Researcher: The target is shikimate kinase: MKNIVLIGMPATGKSTVGVILAKLLGYNFIDTDILLALEQKKTLSQIISANGYDKFIESEGKIGESLKCEKTVIATGGSMIFSENAIRRLSENGIVIWLDTPVEELERRMVGTLLDRGVAAPSQLTLHEIFEIREPLYKKYAQLRILCTGTSELVATRLREMLINEKLI

The starting design is a 77-residue minibinder: SENFTLEEKFDIGDNEMIYDFLEIFFEDDEEKREEGIKKIIKENTKKDIENLIDFAEAHKENPEAKKFLEELKELLQ

In silico complex, binder last:
């Protein structure tokens, strides 16, 4: 049984949509960032602080490469797409779906969380610049794309309908 | 030093309600754990809490996730 692999921008709701979808399908559910945190017994912020961002990406990729599950909805961390070997392994055993949330919607979702005024990160990319870097990878790796509008429950329901209509479940 | 880039903050999951409990997983002080879980229950909708339960159930073979799930269910009674 093939897995369902969710990719997309951070804040898209991959984990929330994923756990709802898994329940609707009667599938197992895995979140790769949670597996990493549980394996290392550290929060994601602690992992990045201790090892750096590049090592965090590498560690997440190793989780993705090692998964031996089936009939599972896999919510991938936002940086999994930077690990080409991990995505290839996930794609061999699953259907890769891009959860495509408009950047303007991501900005609205993040206002209350990332209104950290004085985060003077002058070298930091804007959300649009992050998307411009990542969008080619989503297009390259995704077999299916869904526009994510509305609630996570509605998105999960539409995902299930799309998978049935495509005869993938 | 807490100068994460925007991209790093995204990967930390600041906007994913489900990740709010990670600090609780690794908190050893039982009173702080209970206070943290009560805060999650108070600040989120019933639907969000149901999704969190389903999320924790999916990872319950891990002892930390199982402990969190048990504590969350106790406090919801």
């Amino acid at each position: 049984m093939k897995n369902i692999v969710l990719i997309g921008m951070p804040a898209t709701g991959k984990s929330t949509v994923g756990v709802i979808l898994a329940k609707l399908l009667g599938y197992n559910f895995i979140d790769t960032d949670i597996l990493l945190a549980l394996e290392q017994k550290k929060t994601l912020s602690q992992i990045i602080s201790a090892n750096g961002y590049d090592k965090f990406i590498e560690s997440e990729g190793k989780i993705g490469e090692s998964l031996k599950c089936e009939k599972t909805v896999i919510a991938t961390g936002g940086s999994m797409i930077f690990s080409e070997n991990a995505i290839r392994r996930l794609s061999e055993n699953g259907i890769v779906i891009w959860l495509d949330t408009p950047v303007e919607e991501l900005e609205r979702r993040m206002v209350g969380t990332l209104l950290d005024r004085g985060v003077a990160a002058p070298s930091q990319l804007t959300l649009h610049e992050i998307f411009e870097i990542r969008e080619p990878l989503y297009k390259k790796y995704a077999q299916l794309r869904i526009l994510c509008t509305g609630t996570s429950e509605l998105v999960a329901t539409r995902l299930r309908e799309m998978l049935i209509n495509e005869k993938l479940i | 030093s807490e100068n994460f880039t925007l991209e790093e903050k995204f990967d930390i999951g600041d906007n994913e309600m489900i990740y709010d409990f990670l600090e609780i997983f690794f908190e050893d002080d039982e009173e702080k754990r209970e206070e943290g879980i009560k805060k999650i229950i108070k600040e989120n909708t019933k639907k969000d809490i149901e999704n969190l339960i389903d999320f924790a159930e999916a990872h319950k073979e891990n002892p930390e996730a199982k402990k969190f799930l048990e504590e969350l269910k106790e406090l919801l009674q």

How does it sit?

Modeller: Every structure and outcome here is a computational prediction, and none comes from an assay. In the binder's first helix, Leu6 and Phe10 lie against target Ile130, Glu8 and Ile12 meet target Ile48, and Glu7 forms a salt bridge with target Arg134. The second helix lays hydrophobic side chains over target Ile34, Ala37 and Leu38. The fourth covers target Phe29 and pairs binder Asp54 with target Lys23.

Researcher: With that as the parent sequence, what do L6V and N15Y do?

Modeller: They are predicted to destabilize the complex. Binder Leu6 reaches target Leu114, Thr126 and Ile130, whereas the shorter valine has no lasting contact. Binder Tyr15 keeps target Ala11 but trades Met110 for Arg109. The pose shifts, suggesting a lost anchor, though either swap could be responsible.

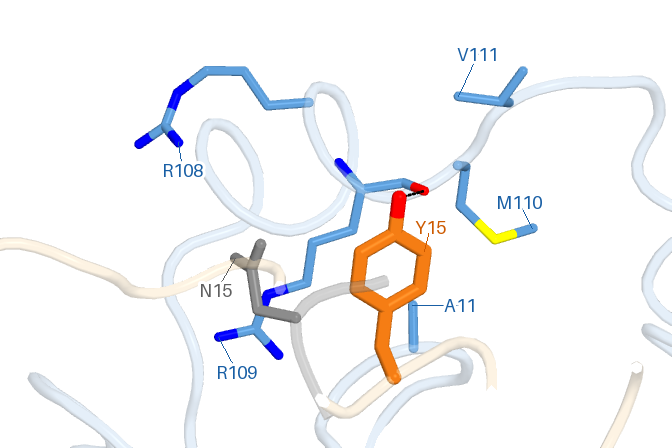
N15Y near target Ala11, Arg109 and Met110, with the old binder laid onto the new pose, the old side chain gray, the new one orange and target residues blue. The close-ups each come from a single predicted structure, whose polar contacts are dashed; the text counts only contacts that most of the models share.

Researcher: What about I18N with E23L?

Modeller: This mutant is predicted to destabilize the complex greatly. Binder position 18 exchanges contact with target Ser15 for a hydrogen bond to target Asp31, while position 23 only grazes target Thr43 either way. The binder moves, and the new polar bond may be poor compensation for lost packing.

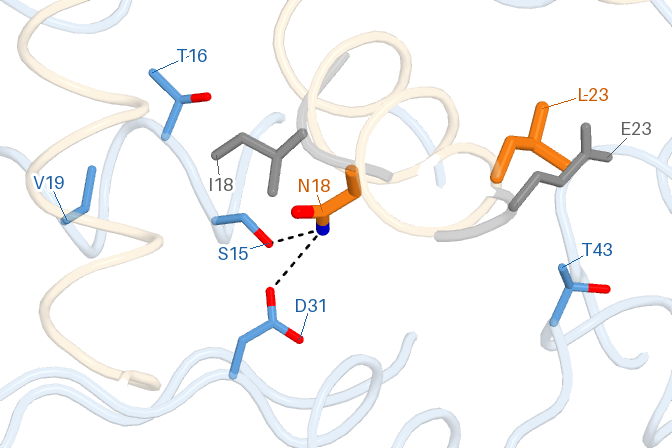
I18N and E23L with target Ser15, Asp31 and Thr43.

Researcher: And I12A with N51Y?

Modeller: Predicted stability is about the same, so neither is kept. Binder Ala12 retains target Leu44 but loses Ser45 and Ile48. Binder Tyr51 keeps target Ile20, adds Thr16 and hydrogen-bonds to Glu153. A loss and a gain may be cancelling.

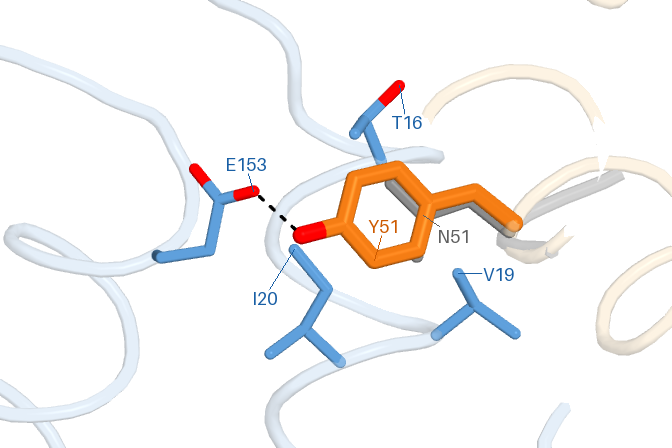
N51Y beside target Thr16, Ile20 and Glu153.

Researcher: How do D14E and K47E fare?

Modeller: They leave predicted stability essentially unchanged. Binder position 14 goes from brushing target Thr113 to resting on Leu114. Binder Glu47 stays against target Glu153 despite their like charges, which suggests some tolerance there.

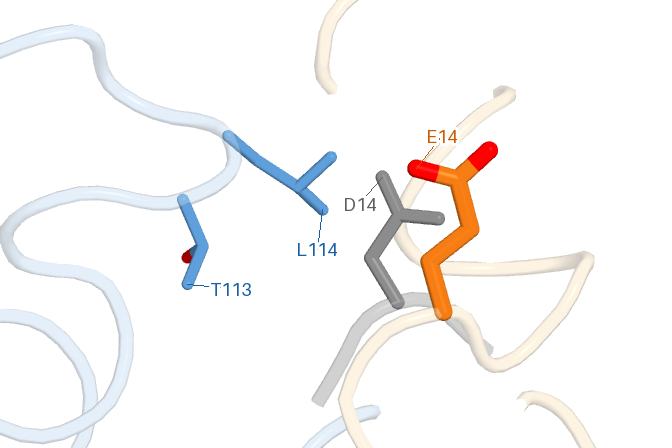
D14E near target Thr113 and Leu114.

Researcher: What happens with F55W and E64K?

Modeller: The pair is predicted to destabilize the complex severely. Binder Trp55 keeps target Phe29 but leaves Asp31 and Ile34 for Ser15 and Val19. Binder position 64 loses its faint contact with target Leu38. The bulky indole may fit poorly, but the charge reversal could also matter.

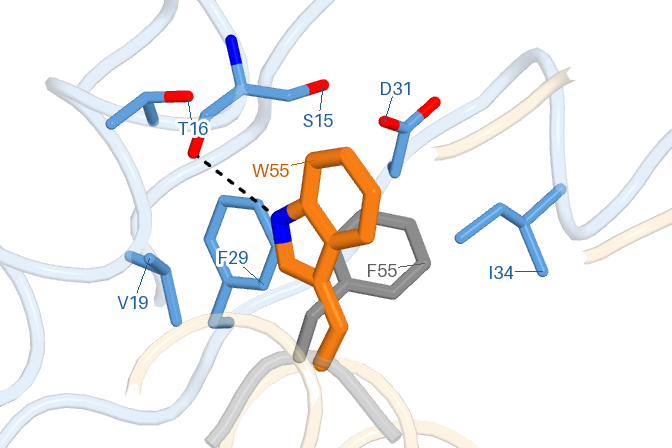
F55W among target Ser15, Val19, Phe29, Asp31 and Ile34.

Researcher: And F10L with N62Y?

Modeller: These are predicted to stabilize the complex, and both enter the parent sequence. Binder Leu10 holds target Pro10 and Met110 while giving up Leu127 and Ile130. Binder Tyr62 meets target Leu35 as well as Leu38, which the asparagine already touches. Leucine may fit more easily, and the tyrosine ring may cover more hydrophobic surface, but neither can be credited alone.

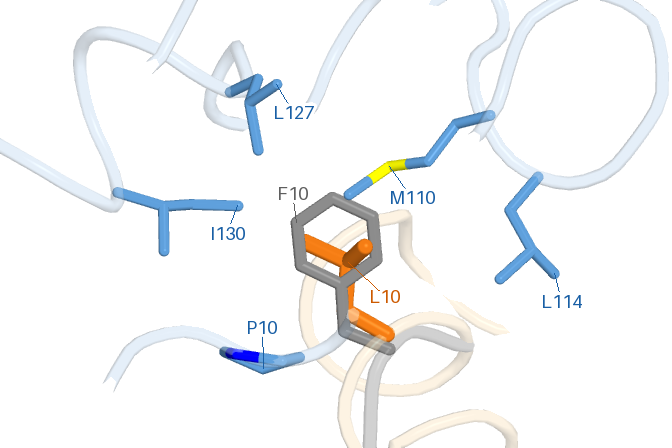
F10L with target Pro10, Met110, Leu127 and Ile130.

Researcher: On that parent sequence, what do E8L and N51R do?

Modeller: They are predicted to destabilize the complex strongly. Binder Leu8 keeps target Ile48 but trades Tyr53 for Leu44, and binder Leu6 loses target Thr126 and Ile130. Binder Arg51 stays on target Ile20 and gains a salt bridge to Glu153, apparently too little to offset the disturbed first helix.

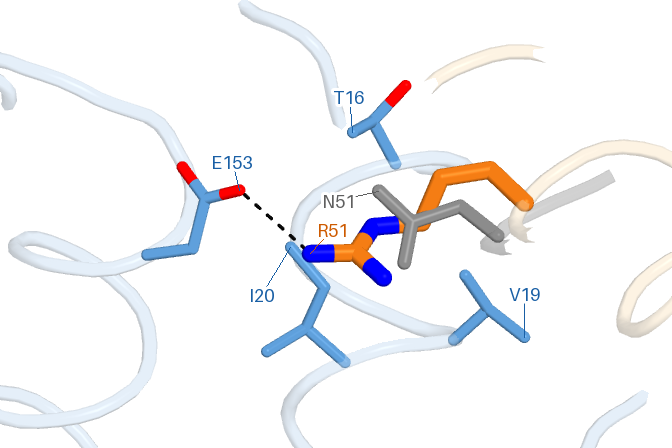
N51R beside target Ile20 and Glu153.

Researcher: What about L10M with H59L?

Modeller: That mutant is predicted to destabilize the complex. Binder Met10 adds target Leu127 to leucine's contacts. Binder Leu59 keeps target Ile34 but loses Phe29, Ile30 and the histidine's hydrogen bond to the Asp31 backbone. A leucine side chain cannot make that bond, a plausible cost.

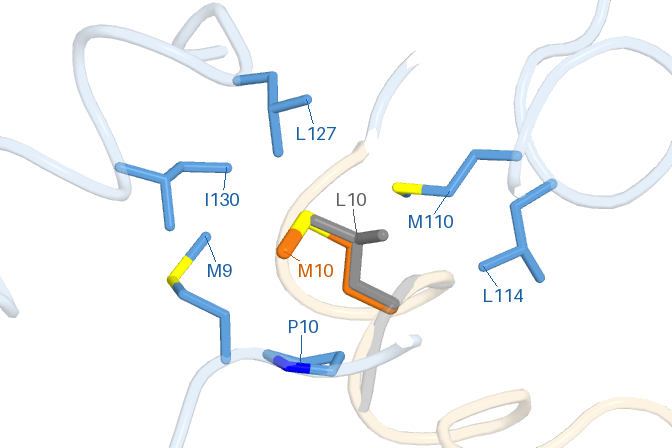
L10M near target Pro10, Met110 and Leu127.

Researcher: And E16D with L22F?

Modeller: Little change in stability is predicted, and the parent sequence stands. Either acid at binder position 16 hydrogen-bonds to target Thr16. Binder Phe22 keeps target Ile34 and Leu44 while losing Ala37. Both swaps preserve the side chain's character, which may be why they are tolerated.

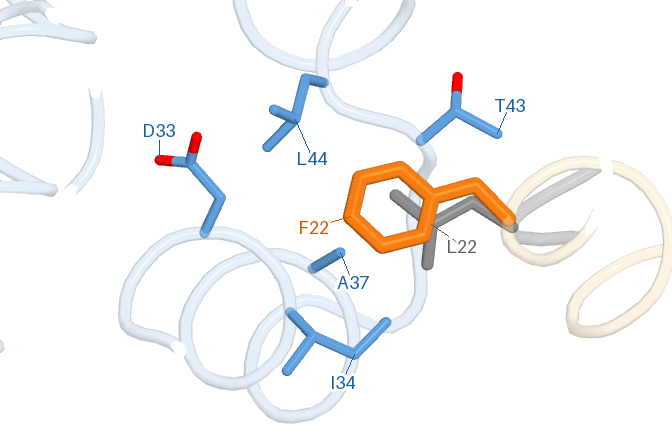
L22F among target Ile34, Ala37 and Leu44.

Researcher: What if E8L comes with E64G?

Modeller: The combination is predicted to destabilize the complex greatly. Binder Leu8 leaves target Tyr53 and picks up Leu44 and Phe56, and binder Leu6 again loses target Thr126 and Ile130. That repetition points toward E8L. However, binder Gly64 also forfeits the glutamate's contact with target Leu38 and its salt bridge to Lys41.

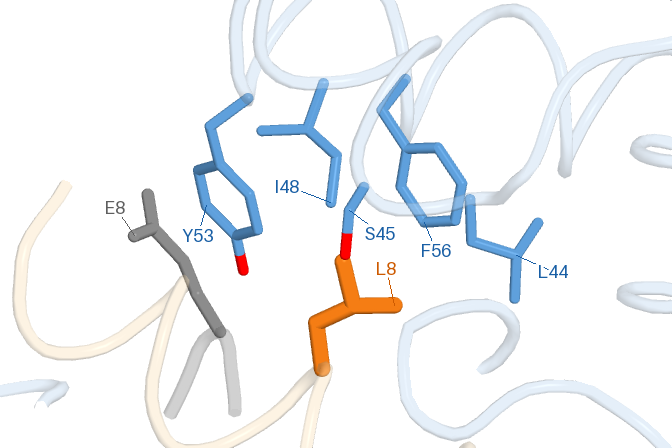
E8L with target Leu44, Ile48, Tyr53 and Phe56.

Researcher: How about L6V with E8D?

Modeller: They are predicted to destabilize the complex. Binder Val6 lets go of target Leu115, Thr126 and Ile130, binder Asp8 lets go of target Ile48 and Tyr53, and the pose changes. Each swap keeps the chemistry but shortens the side chain, so reach seems to matter.

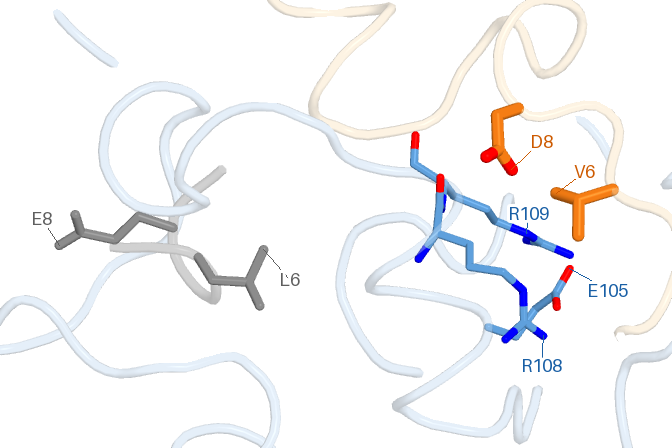
L6V and E8D with target Glu105, Arg108 and Arg109, the old binder laid onto the new pose.

Researcher: And L10F with D54Q?

Modeller: This mutant is predicted to destabilize the complex sharply. Binder Phe10 adds target Met9 and Leu127 to leucine's contacts. Binder Gln54 still touches target Lys23 and hydrogen-bonds to the Val19 backbone, but the neutral amide loses the salt bridge. Crowding at position 10, the missing charge pair or both could explain it.

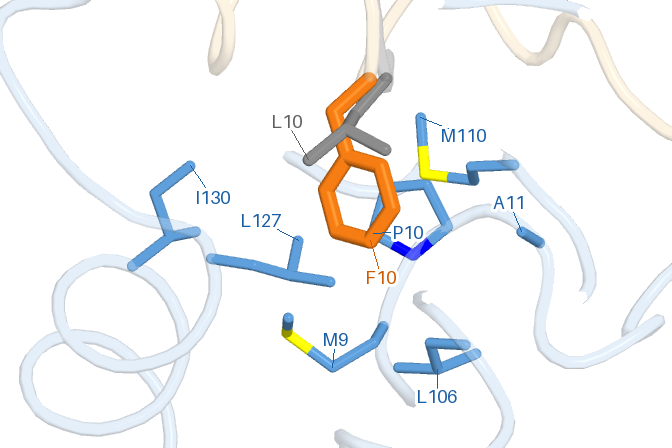
L10F near target Met9, Pro10, Met110 and Leu127.

Researcher: What do I18Y and F55I do?

Modeller: Together they are predicted to stabilize the complex, and both join the parent sequence. Binder Tyr18 rests on target Ile34, as the isoleucine does in this background. Binder Ile55 keeps target Phe29 and exchanges Asp31 and Ile34 for Ser15 and Val19. Tryptophan touches those same residues, so that alone explains little. Binder Asn51, Asp54 and His59 gain target Thr16, Val19 and Asp31 respectively, suggesting that a smaller side chain lets the fourth helix settle closer.

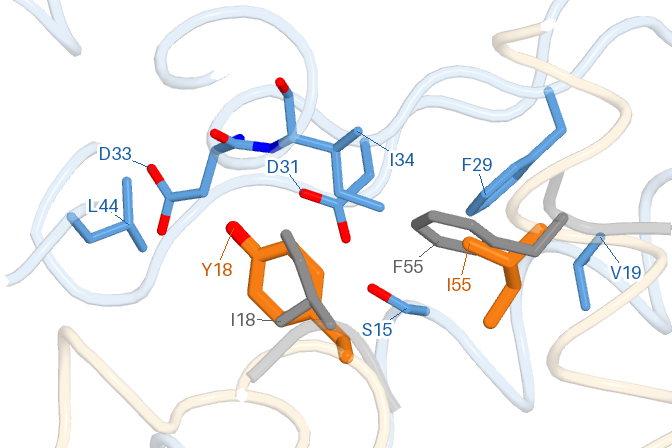
F55I and I18Y with target Ser15, Val19, Phe29 and Ile34.

Researcher: From there, what about E8M with L22T?

Modeller: The swaps are predicted to destabilize the complex. Binder Met8 meets target Leu44 instead of Ile48 and Tyr53. Binder Thr22 merely skims target Thr43, where leucine covers Ile34, Ala37 and Leu44. The binder repositions, and a small polar residue probably suits that hydrophobic patch poorly.

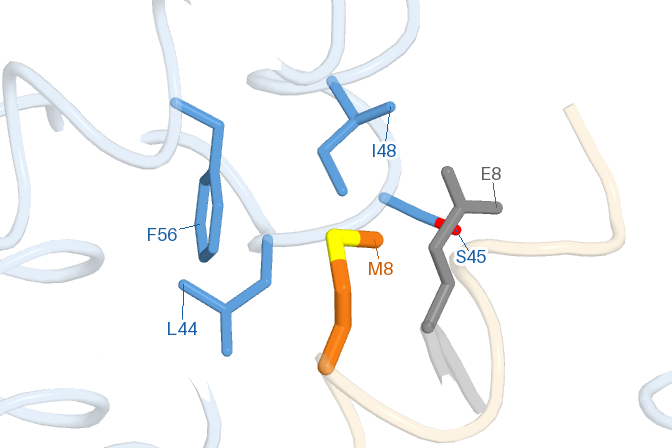
E8M near target Leu44 and Ile48, with the old binder laid onto the new pose.

Researcher: And T5Y with E7W?

Modeller: They are predicted to destabilize the complex. Binder position 5 goes from glancing contact with target Gln124 to lying against Ser45 as the pose shifts. Binder Trp7 keeps target Ile130 and gains Pro10, Met110 and Leu127, but loses Tyr53 and the Arg134 salt bridge. The added hydrophobic contact apparently cannot replace that pairing.

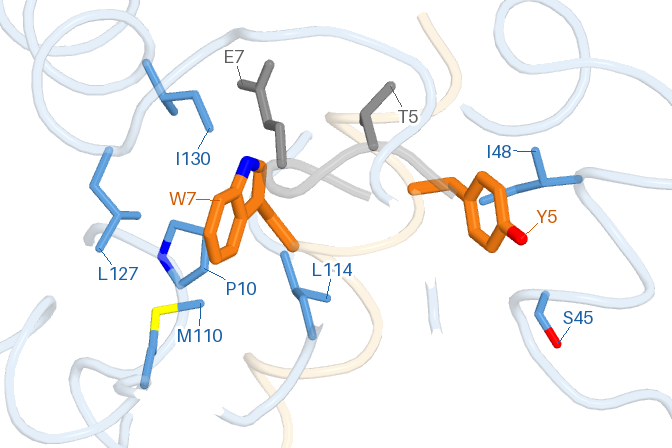
E7W and T5Y with target Pro10, Ser45, Met110 and Leu127, the old binder laid onto the new pose.

Researcher: How do E2V and L10W fare?

Modeller: This pair is predicted to destabilize the complex. Binder position 2 hardly reaches target Ser49 in either form. Binder Trp10 adds target Ala11, Leu106 and Leu127, but binder Leu6 loses target Leu115 and binder Asp11 loses target Gly78. The large ring may push its neighbours out of place.

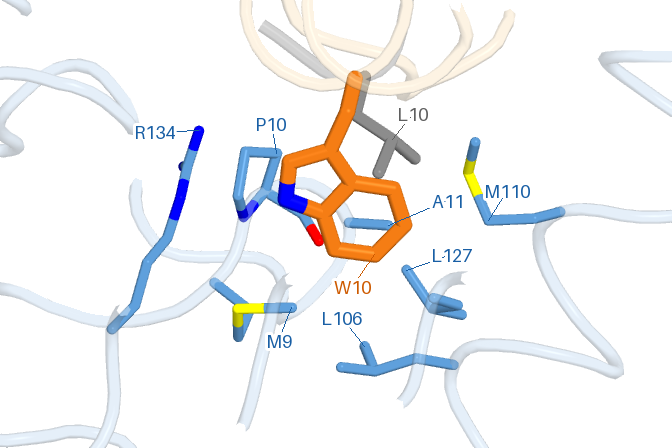
L10W among target Pro10, Ala11, Leu106, Met110 and Leu127.

Researcher: Which design ranks best overall?

Modeller: The mutant carrying F10L, I18Y, F55I and N62Y, which together are predicted to stabilize the complex greatly relative to the start, with a confidently modelled interface. Its sequence is: SENFTLEEKLDIGDNEMYYDFLEIFFEDDEEKREEGIKKIIKENTKKDIENLIDIAEAHKEYPEAKKFLEELKELLQ

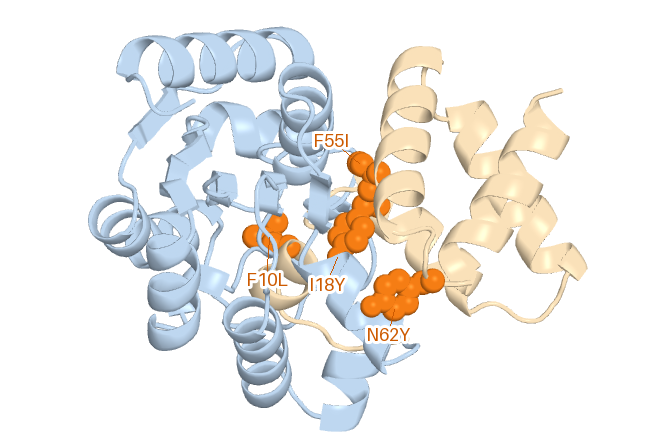
The whole final complex, with the target pale blue, the binder pale orange and the side chains that differ from the start as orange spheres.

Researcher: So what does this target want from a binder?

Modeller: The swaps come in pairs, so preferences at single positions are inferences. In the binder's first helix, the predictions favor Leu6 reaching target Thr126 and Ile130, Glu7 paired with target Arg134, and Glu8 lying along target Ile48 and Tyr53. At binder position 10, against target Pro10 and Met110, they favor leucine over longer or aromatic side chains, even though those touch more.

Across target Ile34, Leu35 and Leu38, they favor substantial hydrophobic or aromatic groups: binder Tyr18, leucine or phenylalanine at 22, and Tyr62. They also favor the compact binder Ile55 against target Val19 and Phe29, with polar anchors nearby: binder Asp54 to target Lys23, binder His59 to the backbone of target Asp31, and binder Glu64 to target Lys41.

Binder positions 14, 16 and 47 appear tolerant of the swaps tried. The predictions argue against shortening Leu6, replacing Glu8, placing small polar residues at 18 or 22, putting tryptophan at 10 or 55, and giving up an established salt bridge for extra contact.